# A nanobody against proteasome assembly chaperone 3

Let's begin with an arginine. It sits on a helix of our target, proteasome assembly chaperone 3 from a flowering plant, and offers a binder both a charged tip and a greasy stem.

Here is the target: MESLDANFPVRHRKVSLETKGNKTEIVICSYEDHILVIATQIGAMGTILHARKEEGMSVEPTFSVSVIFGKRDEPMMIATARRLIDHISSYVPSKTLVLSLGLKDHSSETLKEIVAAVIENRLW

And here is the starting nanobody: QLQLVESGGGLVQAGGSMRLSCAASGTISDYEVGWHRQAPGKQRELVAKILFDFITYDDSVKGRFTISRDNTKNTVYLQMNSLKVEDTAVYYCAAGNYYGSPLQYWGQGTQVTVSS

Backbone model:
């Protein structure tokens, strides 16, 4: 079976949600080697994170999250990426995550709603 | 070096409830903390874990178990309701820092036995 967008370079899905009066636009794209998730309230790139599942001898899965662009000391953004890669890797272990968070509201409530929306609209 | 001590285990009848506690020797607000269990002759398996406000449950315990955290007491709880004989296991508390290396700290475990 061909990919969902065999005639276009990227299989994708768009979702809109509103949290605490801020509209969030979410774009999920599936590439061969990674998943791209963009969540923006400001129409701009924001903080960009990369996450992957670590190969190892441990029974428990381990994950690596790094900030590619933006403020590095944002624990809730790092936790958001970790939660998403944990979920993604349970379905497609070989794919990594690129997460772009262009938010003016960095609250736990907003980040939890973004994670829930991405999972509900998954392309994996 | 973070130390974890489990308590609250014991014998309980099927259908009953029990609450486990995991007391940490230091601040746990930046840790992913969870409960694992190991039944005799089986592999250790995840039961539930919490990182900040993100919670994950194994499907076998959803709706019956609730994980919670009290950062002022550096303690994580596992409320276990509607217990089944198959929940019988040693329950371990584990914590891992979500920065850098995924080094994990483990408690010594507490026995939970569910009788029919």
């Amino acid at each position: 079976m061909e990919s969902l967008d065999a005639n276009f370079p990227v299989r994708h899905r768009k979702v809109s949600l509103e949290t605490k009066g801020n509209k969030t636009e979410i774009v999920i794209c599936s590439y061969e080697d990674h998943i791209l998730v963009i969540a923006t309230q400001i129409g701009a790139m924001g903080t960009i994170l990369h996450a992957r599942k670590e190969e190892g001898m441990s029974v428990e899965p381990t994950f690596s999250v790094s900030v590619i662009f933006g403020k590095r000391d944002e624990p809730m953004m790092i936790a958001t990426a970790r939660r998403l890669i944990d979920h993604i890797s349970s379905y497609v272990p070989s794919k990594t995550l690129v997460l772009s968070l262009g938010l003016k509201d960095h609250s736990s409530e907003t980040l939890k709603e973004i994670v829930a929306a991405v999972i509900e609209n998954r392309l994996w | 070096q973070l130390q974890l001590v489990e308590s609250g285990g014991g014998l309980v009848q099927a259908g009953g409830s029990m609450r486990l506690s995991c007391a940490a020797s230091g601040t746990i607000s930046d840790y992913e903390v969870g409960w694992h269990r190991q039944a005799p002759g089986k592999q250790r398996e995840l039961v539930a874990k919490i990182l900040f406000d993100f919670i994950t449950y194994d499907d076998s315990v959803k709706g019956r178990f609730t994980i919670s955290r009290d950062n002022t007491k550096n303690t994580v709880y596992l409320q276990m309701n509607s217990l089944k004989v198959e929940d019988t296991a040693v329950y371990y508390c584990a914590a891992g820092n979500y920065y850098g290396s995924p080094l994990q700290y483990w408690g010594q475990g507490t026995q939970v036995t569910v009788s029919s």

Numbering runs sequentially along each chain, with no antibody scheme. Every structure and every change in binding you'll meet was computed, and none was measured.

Our arginine, target R82, began in a salt bridge with E32 in the binder's CDR1 loop. CDR2 lay along the same helix and reached a second one, bearing target S108, K112 and V115, while CDR3 touched target T62, P75 and I78. Each round mutated the best binder so far, which I'll call the parent.

## The helical face

For round one, consider F52R with F54M. Predicted affinity fell far below the parent's. These CDR2 rings had covered target P75, M76 and A79, with binder F54 reaching on to the second helix. The mutant could not be placed reliably; lost nonpolar packing is a plausible cause, though we can't divide the blame.

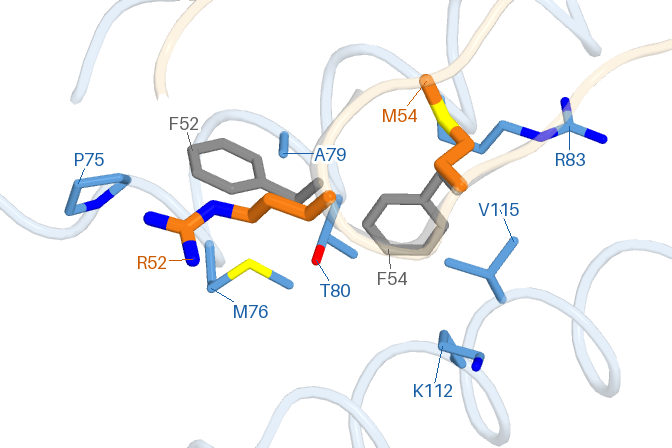
F52R and F54M laid onto the parent's pose near target P75, M76, A79 and V115, with old side chains gray, new ones orange and target residues blue. The close-ups each come from a single predicted structure, whose polar contacts are dashed; a bond that most other predictions lack is treated as absent in the text.

In round two, the E32A, Y98G mutant was expected to bind far less avidly than the parent. Alanine could not keep the salt bridge to target R82, and glycine left CDR3 without the ring that had rested on target P75 and I78. No trustworthy pose emerged, and either loss might explain that.

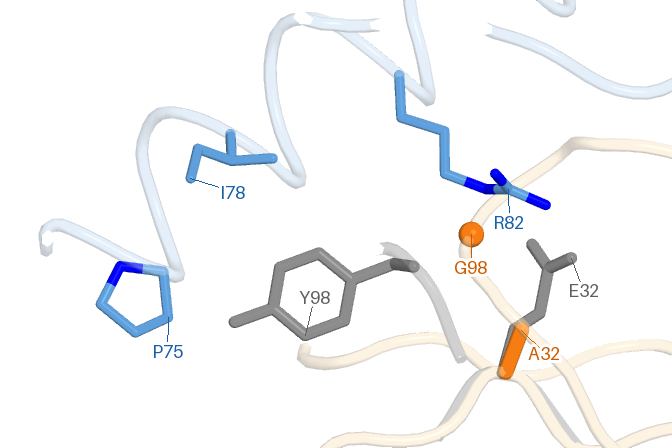
E32A and Y98G on the parent's pose, beside target P75, I78 and R82.

In round three, the sequence containing F52V was predicted to bind more tightly, and it became the parent. Valine touched the same target P75, M76 and A79, while neighboring binder D53 gained packing on target M76 and a backbone hydrogen bond to target K112. My reading is that the smaller side chain let CDR2 settle closer.

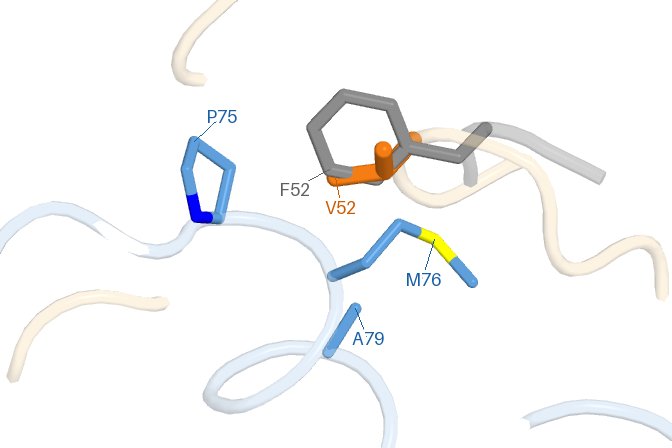
F52V with target P75, M76 and A79.

Round four brought L51G and Y99F, and the computed verdict was strongly destabilizing for binding. Binder L51 had leaned on target A79 and R82, and binder Y99 on target I78; the mutant had no dependable pose. Deleting a whole side chain seems more drastic than deleting a hydroxyl, but the two weren't separated.

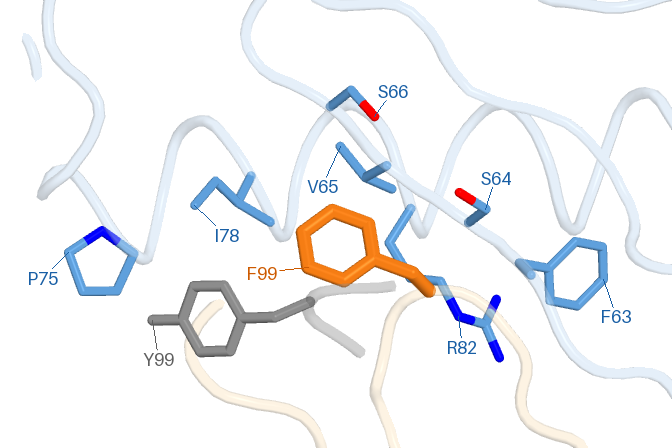
Y99F on the parent's pose, near target F63, V65, I78 and R82.

Round five was Y98E with Q104Y, both in CDR3, and the prediction came out worse. Glutamate kept the old contact with target I78 but lost the one with R82. The new tyrosine lay against target E60 and T62, giving up glutamine's hydrogen bond to target S58. Perhaps a charge suited the greasy isoleucine poorly.

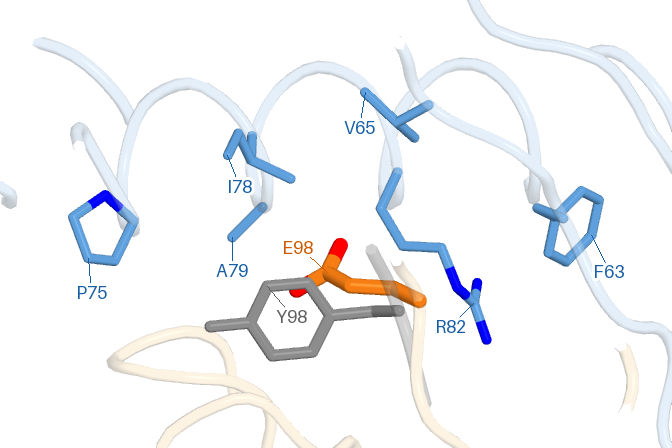
Y98E among target V65, P75, I78 and R82.

## The strand and its surroundings

For round six, consider Y98I with Y99A. Modelled affinity rose, and both were carried forward. The pose shifted: isoleucine covered target P75 and I78, where tyrosine had met I78 and R82, and binder residue 99 traded packing on target I78 for a backbone-to-backbone hydrogen bond with target V65. Shedding two rings may have let CDR3 reach that strand, outweighing contacts lost at target E60.

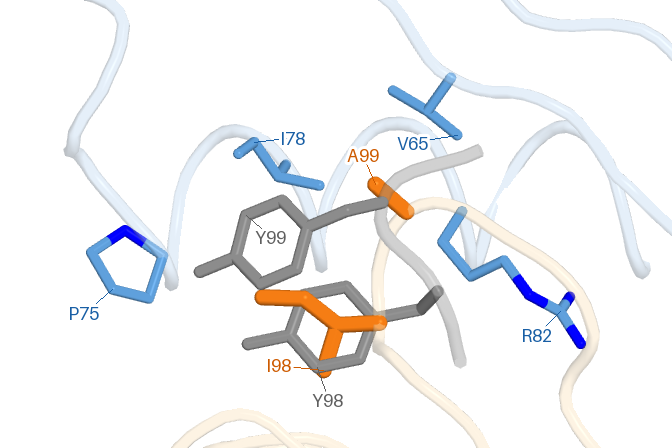
Y98I and Y99A with target V65, P75, I78 and R82.

In round seven, the G100D mutant was expected to bind about as well as the parent, which stayed. Glycine had only grazed target F63 and R82, and aspartate only grazed target F63 and S64. Apparently little was gained or lost.

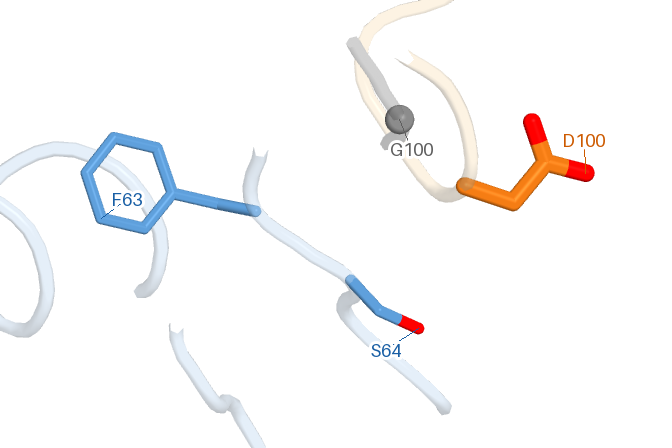
G100D beside target F63 and S64.

In round eight, the sequence containing D53S and A99S bound far more loosely in the prediction. Binder S53 kept the hydrogen bonds to target S108 and K112, losing only packing on S108, and binder S99 kept the bond to target V65. These contacts don't explain so large a drop, although removing a negative charge near target K112 could matter.

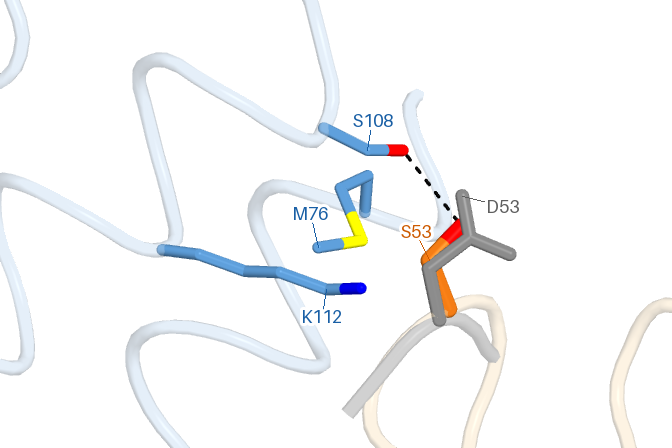
D53S with target M76, S108 and K112.

Round nine paired I98T with L103K, a change predicted to destabilize binding. Threonine merely brushed target V65 and I78, where isoleucine had packed against P75 and I78, and lysine gave up leucine's contact with target E60. As the pose moved, binder P102 reached target E54, but the backbone bond to target V65 disappeared. The more polar loop may have seated less well.

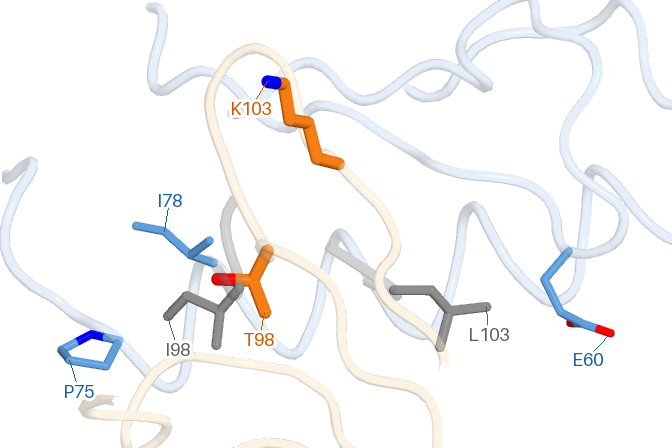
I98T and L103K near target E60, P75 and I78.

## Where CDR2 meets the helices

Round ten was F54V alone, and the computed call was far worse. The ring had spanned both target helices, touching M76, A79, T80 and R83 on one and K112 and V115 on the other. With valine, no convincing pose remained. I infer that being hydrophobic wasn't enough here; the side chain also needed reach.

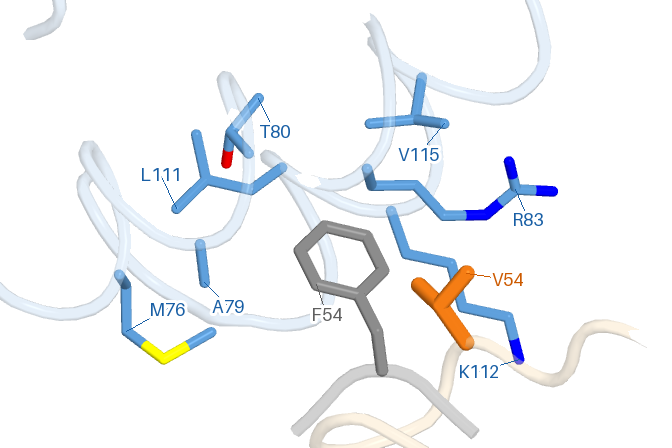
F54V among target M76, A79, T80, R83, K112 and V115.

For round eleven, take L51R with V52L. Predicted affinity dropped sharply. The parent's pair had covered target P75, M76, A79 and R82, whereas the mutant's placement was uncertain. An arginine beside target R82 might be repelled, and leucine might fit less well than valine.

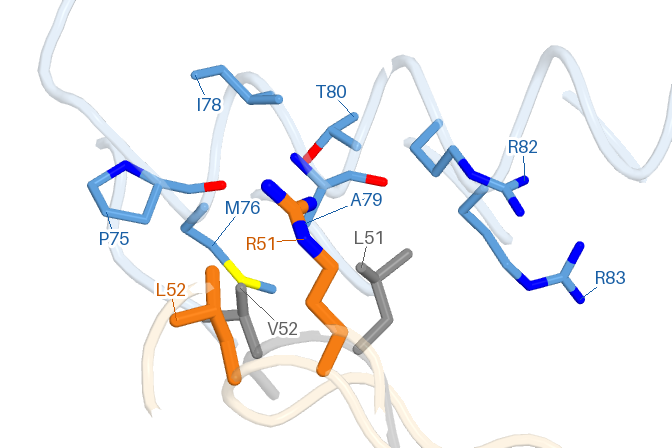
L51R and V52L on the parent's pose, by target P75, M76, A79 and R82.

In round twelve, the L51Y mutant was expected to bind far less avidly. Leucine's fit against target A79 and R82 gave way to no reliable pose. Taken with the glycine and arginine variants, this single mutation suggests a spot suited to a medium-sized aliphatic side chain.

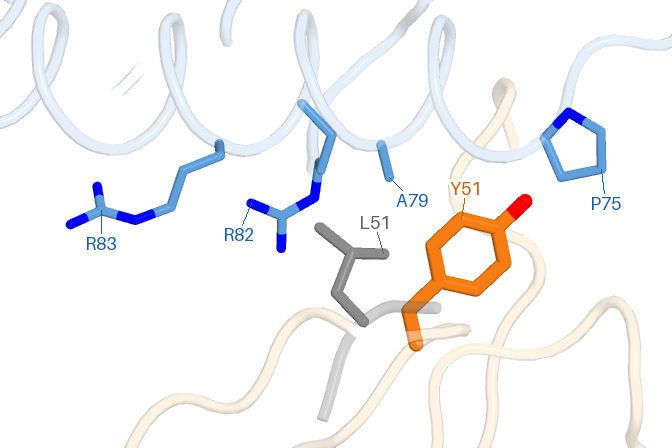
L51Y with target P75, A79, R82 and R83.

In round thirteen, the sequence containing D53W and P102L was modelled as binding far more loosely. Tryptophan spread across both helices and hydrogen-bonded to the backbone of target M76, while leucine, like proline, hardly touched anything. But aspartate's hydrogen bonds were gone, the pose shifted, and binder F54 lost target M76, T80 and K112. The new ring seems to have competed with its neighbor for the same surface.

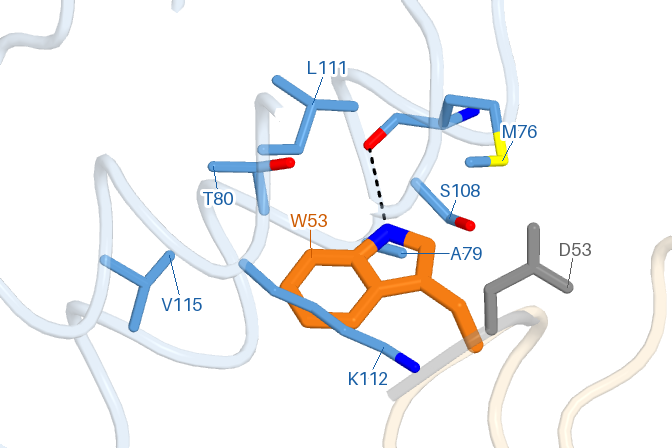
D53W among target M76, T80, S108, K112 and V115.

## Between the strand and the arginine

Round fourteen introduced G100T and P102A. The predicted verdict was stabilizing for binding, and both joined the parent. Where glycine had made only glancing contact, threonine formed a backbone-to-backbone hydrogen bond with target F63, against which binder S101 now packed. Alanine just skimmed target T62. This new hold on the strand apparently outweighed losing the bond to target V65 and binder I98's contact with target P75, though neither mutation can take sole credit.

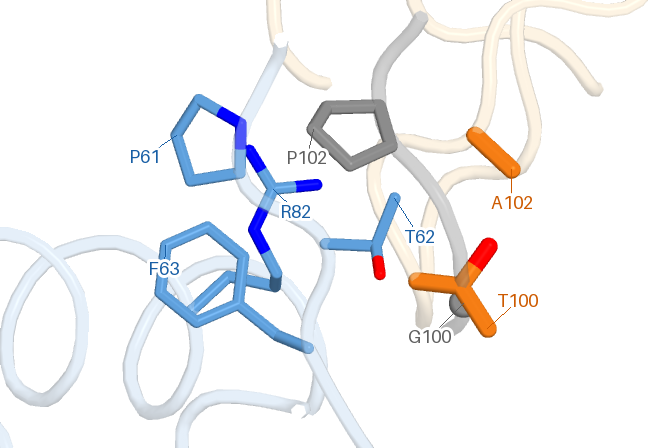
G100T and P102A with target P61, T62, F63 and R82.

Round fifteen was K49Y with S101Y, and the prediction was far worse. Binder Y49 replaced a positive charge near target R82 with a hydrogen bond to target D86, and binder Y101 still lay on target F63. That sounds attractive, but backbone hydrogen bonds from binder I98 to target R82 and from binder T100 to target F63 vanished, which may have cost more.

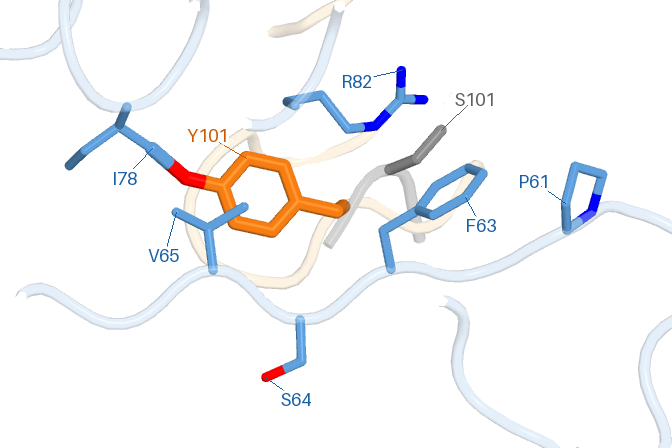
S101Y near target P61, F63, V65 and R82.

For round sixteen, consider E32R with A102G. Computed affinity was greatly lowered. The salt bridge with target R82 became a meeting of two positive charges, while glycine, like alanine, scarcely reached target T62. CDR3 also rearranged its backbone bonds. Charge reversal is my leading suspect, though it wasn't tested alone.

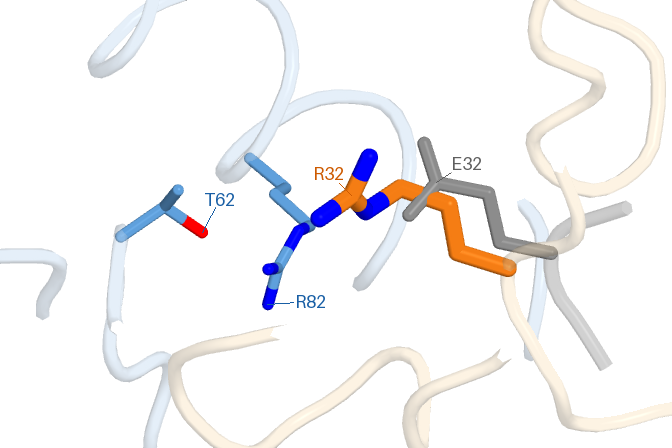
E32R with target T62 and R82.

## Across the two helices

In round seventeen, the F54T mutant was expected to bind far less avidly. Of the ring's broad footprint, threonine kept only faint contact with target R83 and K112, and binder D53 lost its packing on target S108. As with valine, a short branched side chain seemed unable to fill the space.

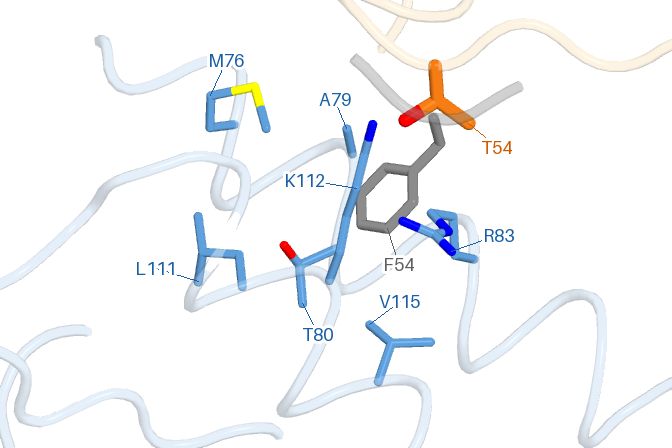
F54T among target M76, T80, R83, K112 and V115.

In round eighteen, the sequence containing V52I and T100K was predicted to bind more loosely. Isoleucine kept valine's contacts with target P75, M76 and A79, but lysine lost threonine's backbone bond to target F63. That loss may have outweighed new contacts between binder H36 and target E60, although the extra bulk in CDR2 could also have contributed.

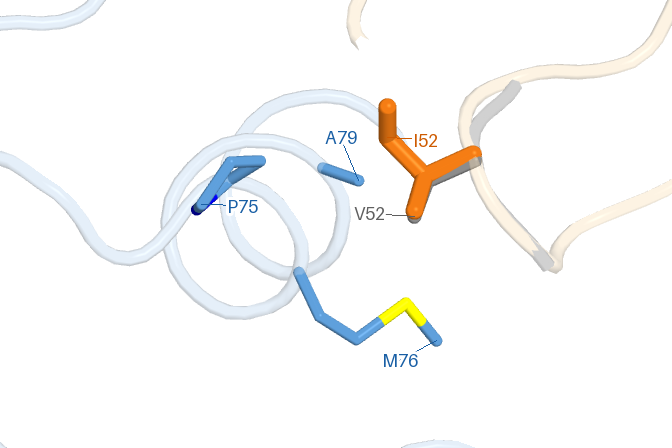
V52I with target P75, M76 and A79.

Round nineteen's mutation was D53R, computed to be destabilizing for binding. Arginine kept the packing on target M76 and S108 and the backbone bond to target K112, but lost the hydrogen bond to S108. Elsewhere, binder S101 left target F63. The missing bond and a positive charge near the target's lysine are both plausible costs.

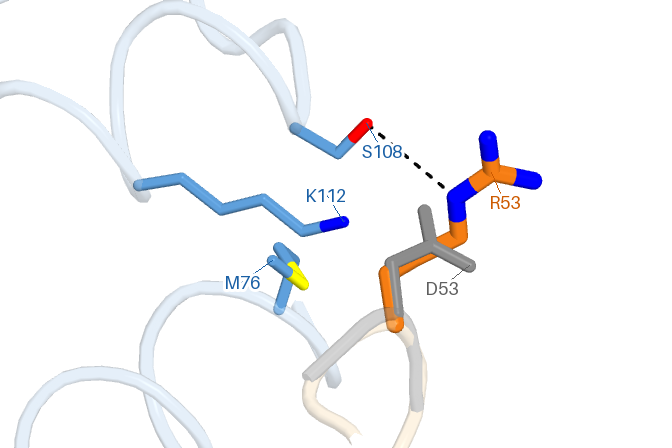
D53R beside target M76, S108 and K112.

## The whole interface

The best design came from round fourteen and carried F52V, Y98I, Y99A, G100T and P102A. It was predicted to bind far better than the start, with a confidently modelled interface.

Here is its sequence: QLQLVESGGGLVQAGGSMRLSCAASGTISDYEVGWHRQAPGKQRELVAKILVDFITYDDSVKGRFTISRDNTKNTVYLQMNSLKVEDTAVYYCAAGNIATSALQYWGQGTQVTVSS

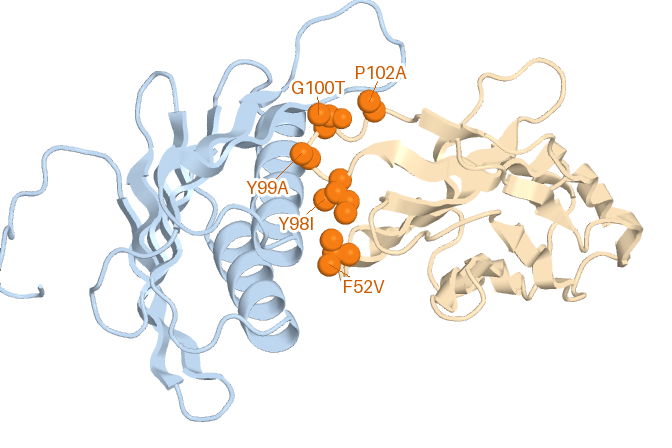
The final complex, with the target pale blue, the binder pale orange and side chains that differ from the start as orange spheres.

So what did this target want? On its helices, the predictions favored nonpolar binder side chains of particular sizes: leucine at 51, a compact valine at 52, and phenylalanine at 54 to span both helices. They also favored keeping two acidic residues, binder E32 opposite target R82 and binder D53 beside target S108 and K112.

Along the strand, they favored a slimmer CDR3 that made backbone hydrogen bonds, with binder I98 at target R82 and binder T100 at target F63, and with the small binder residues A99, S101 and A102 alongside. Those preferences came from paired mutations, so treat them as a set.

The predictions argued against shrinking binder F54, crowding it with a bulky neighbor, adding positive charge near target R82 or K112, and accepting a new side-chain contact at the price of CDR3's backbone bonds.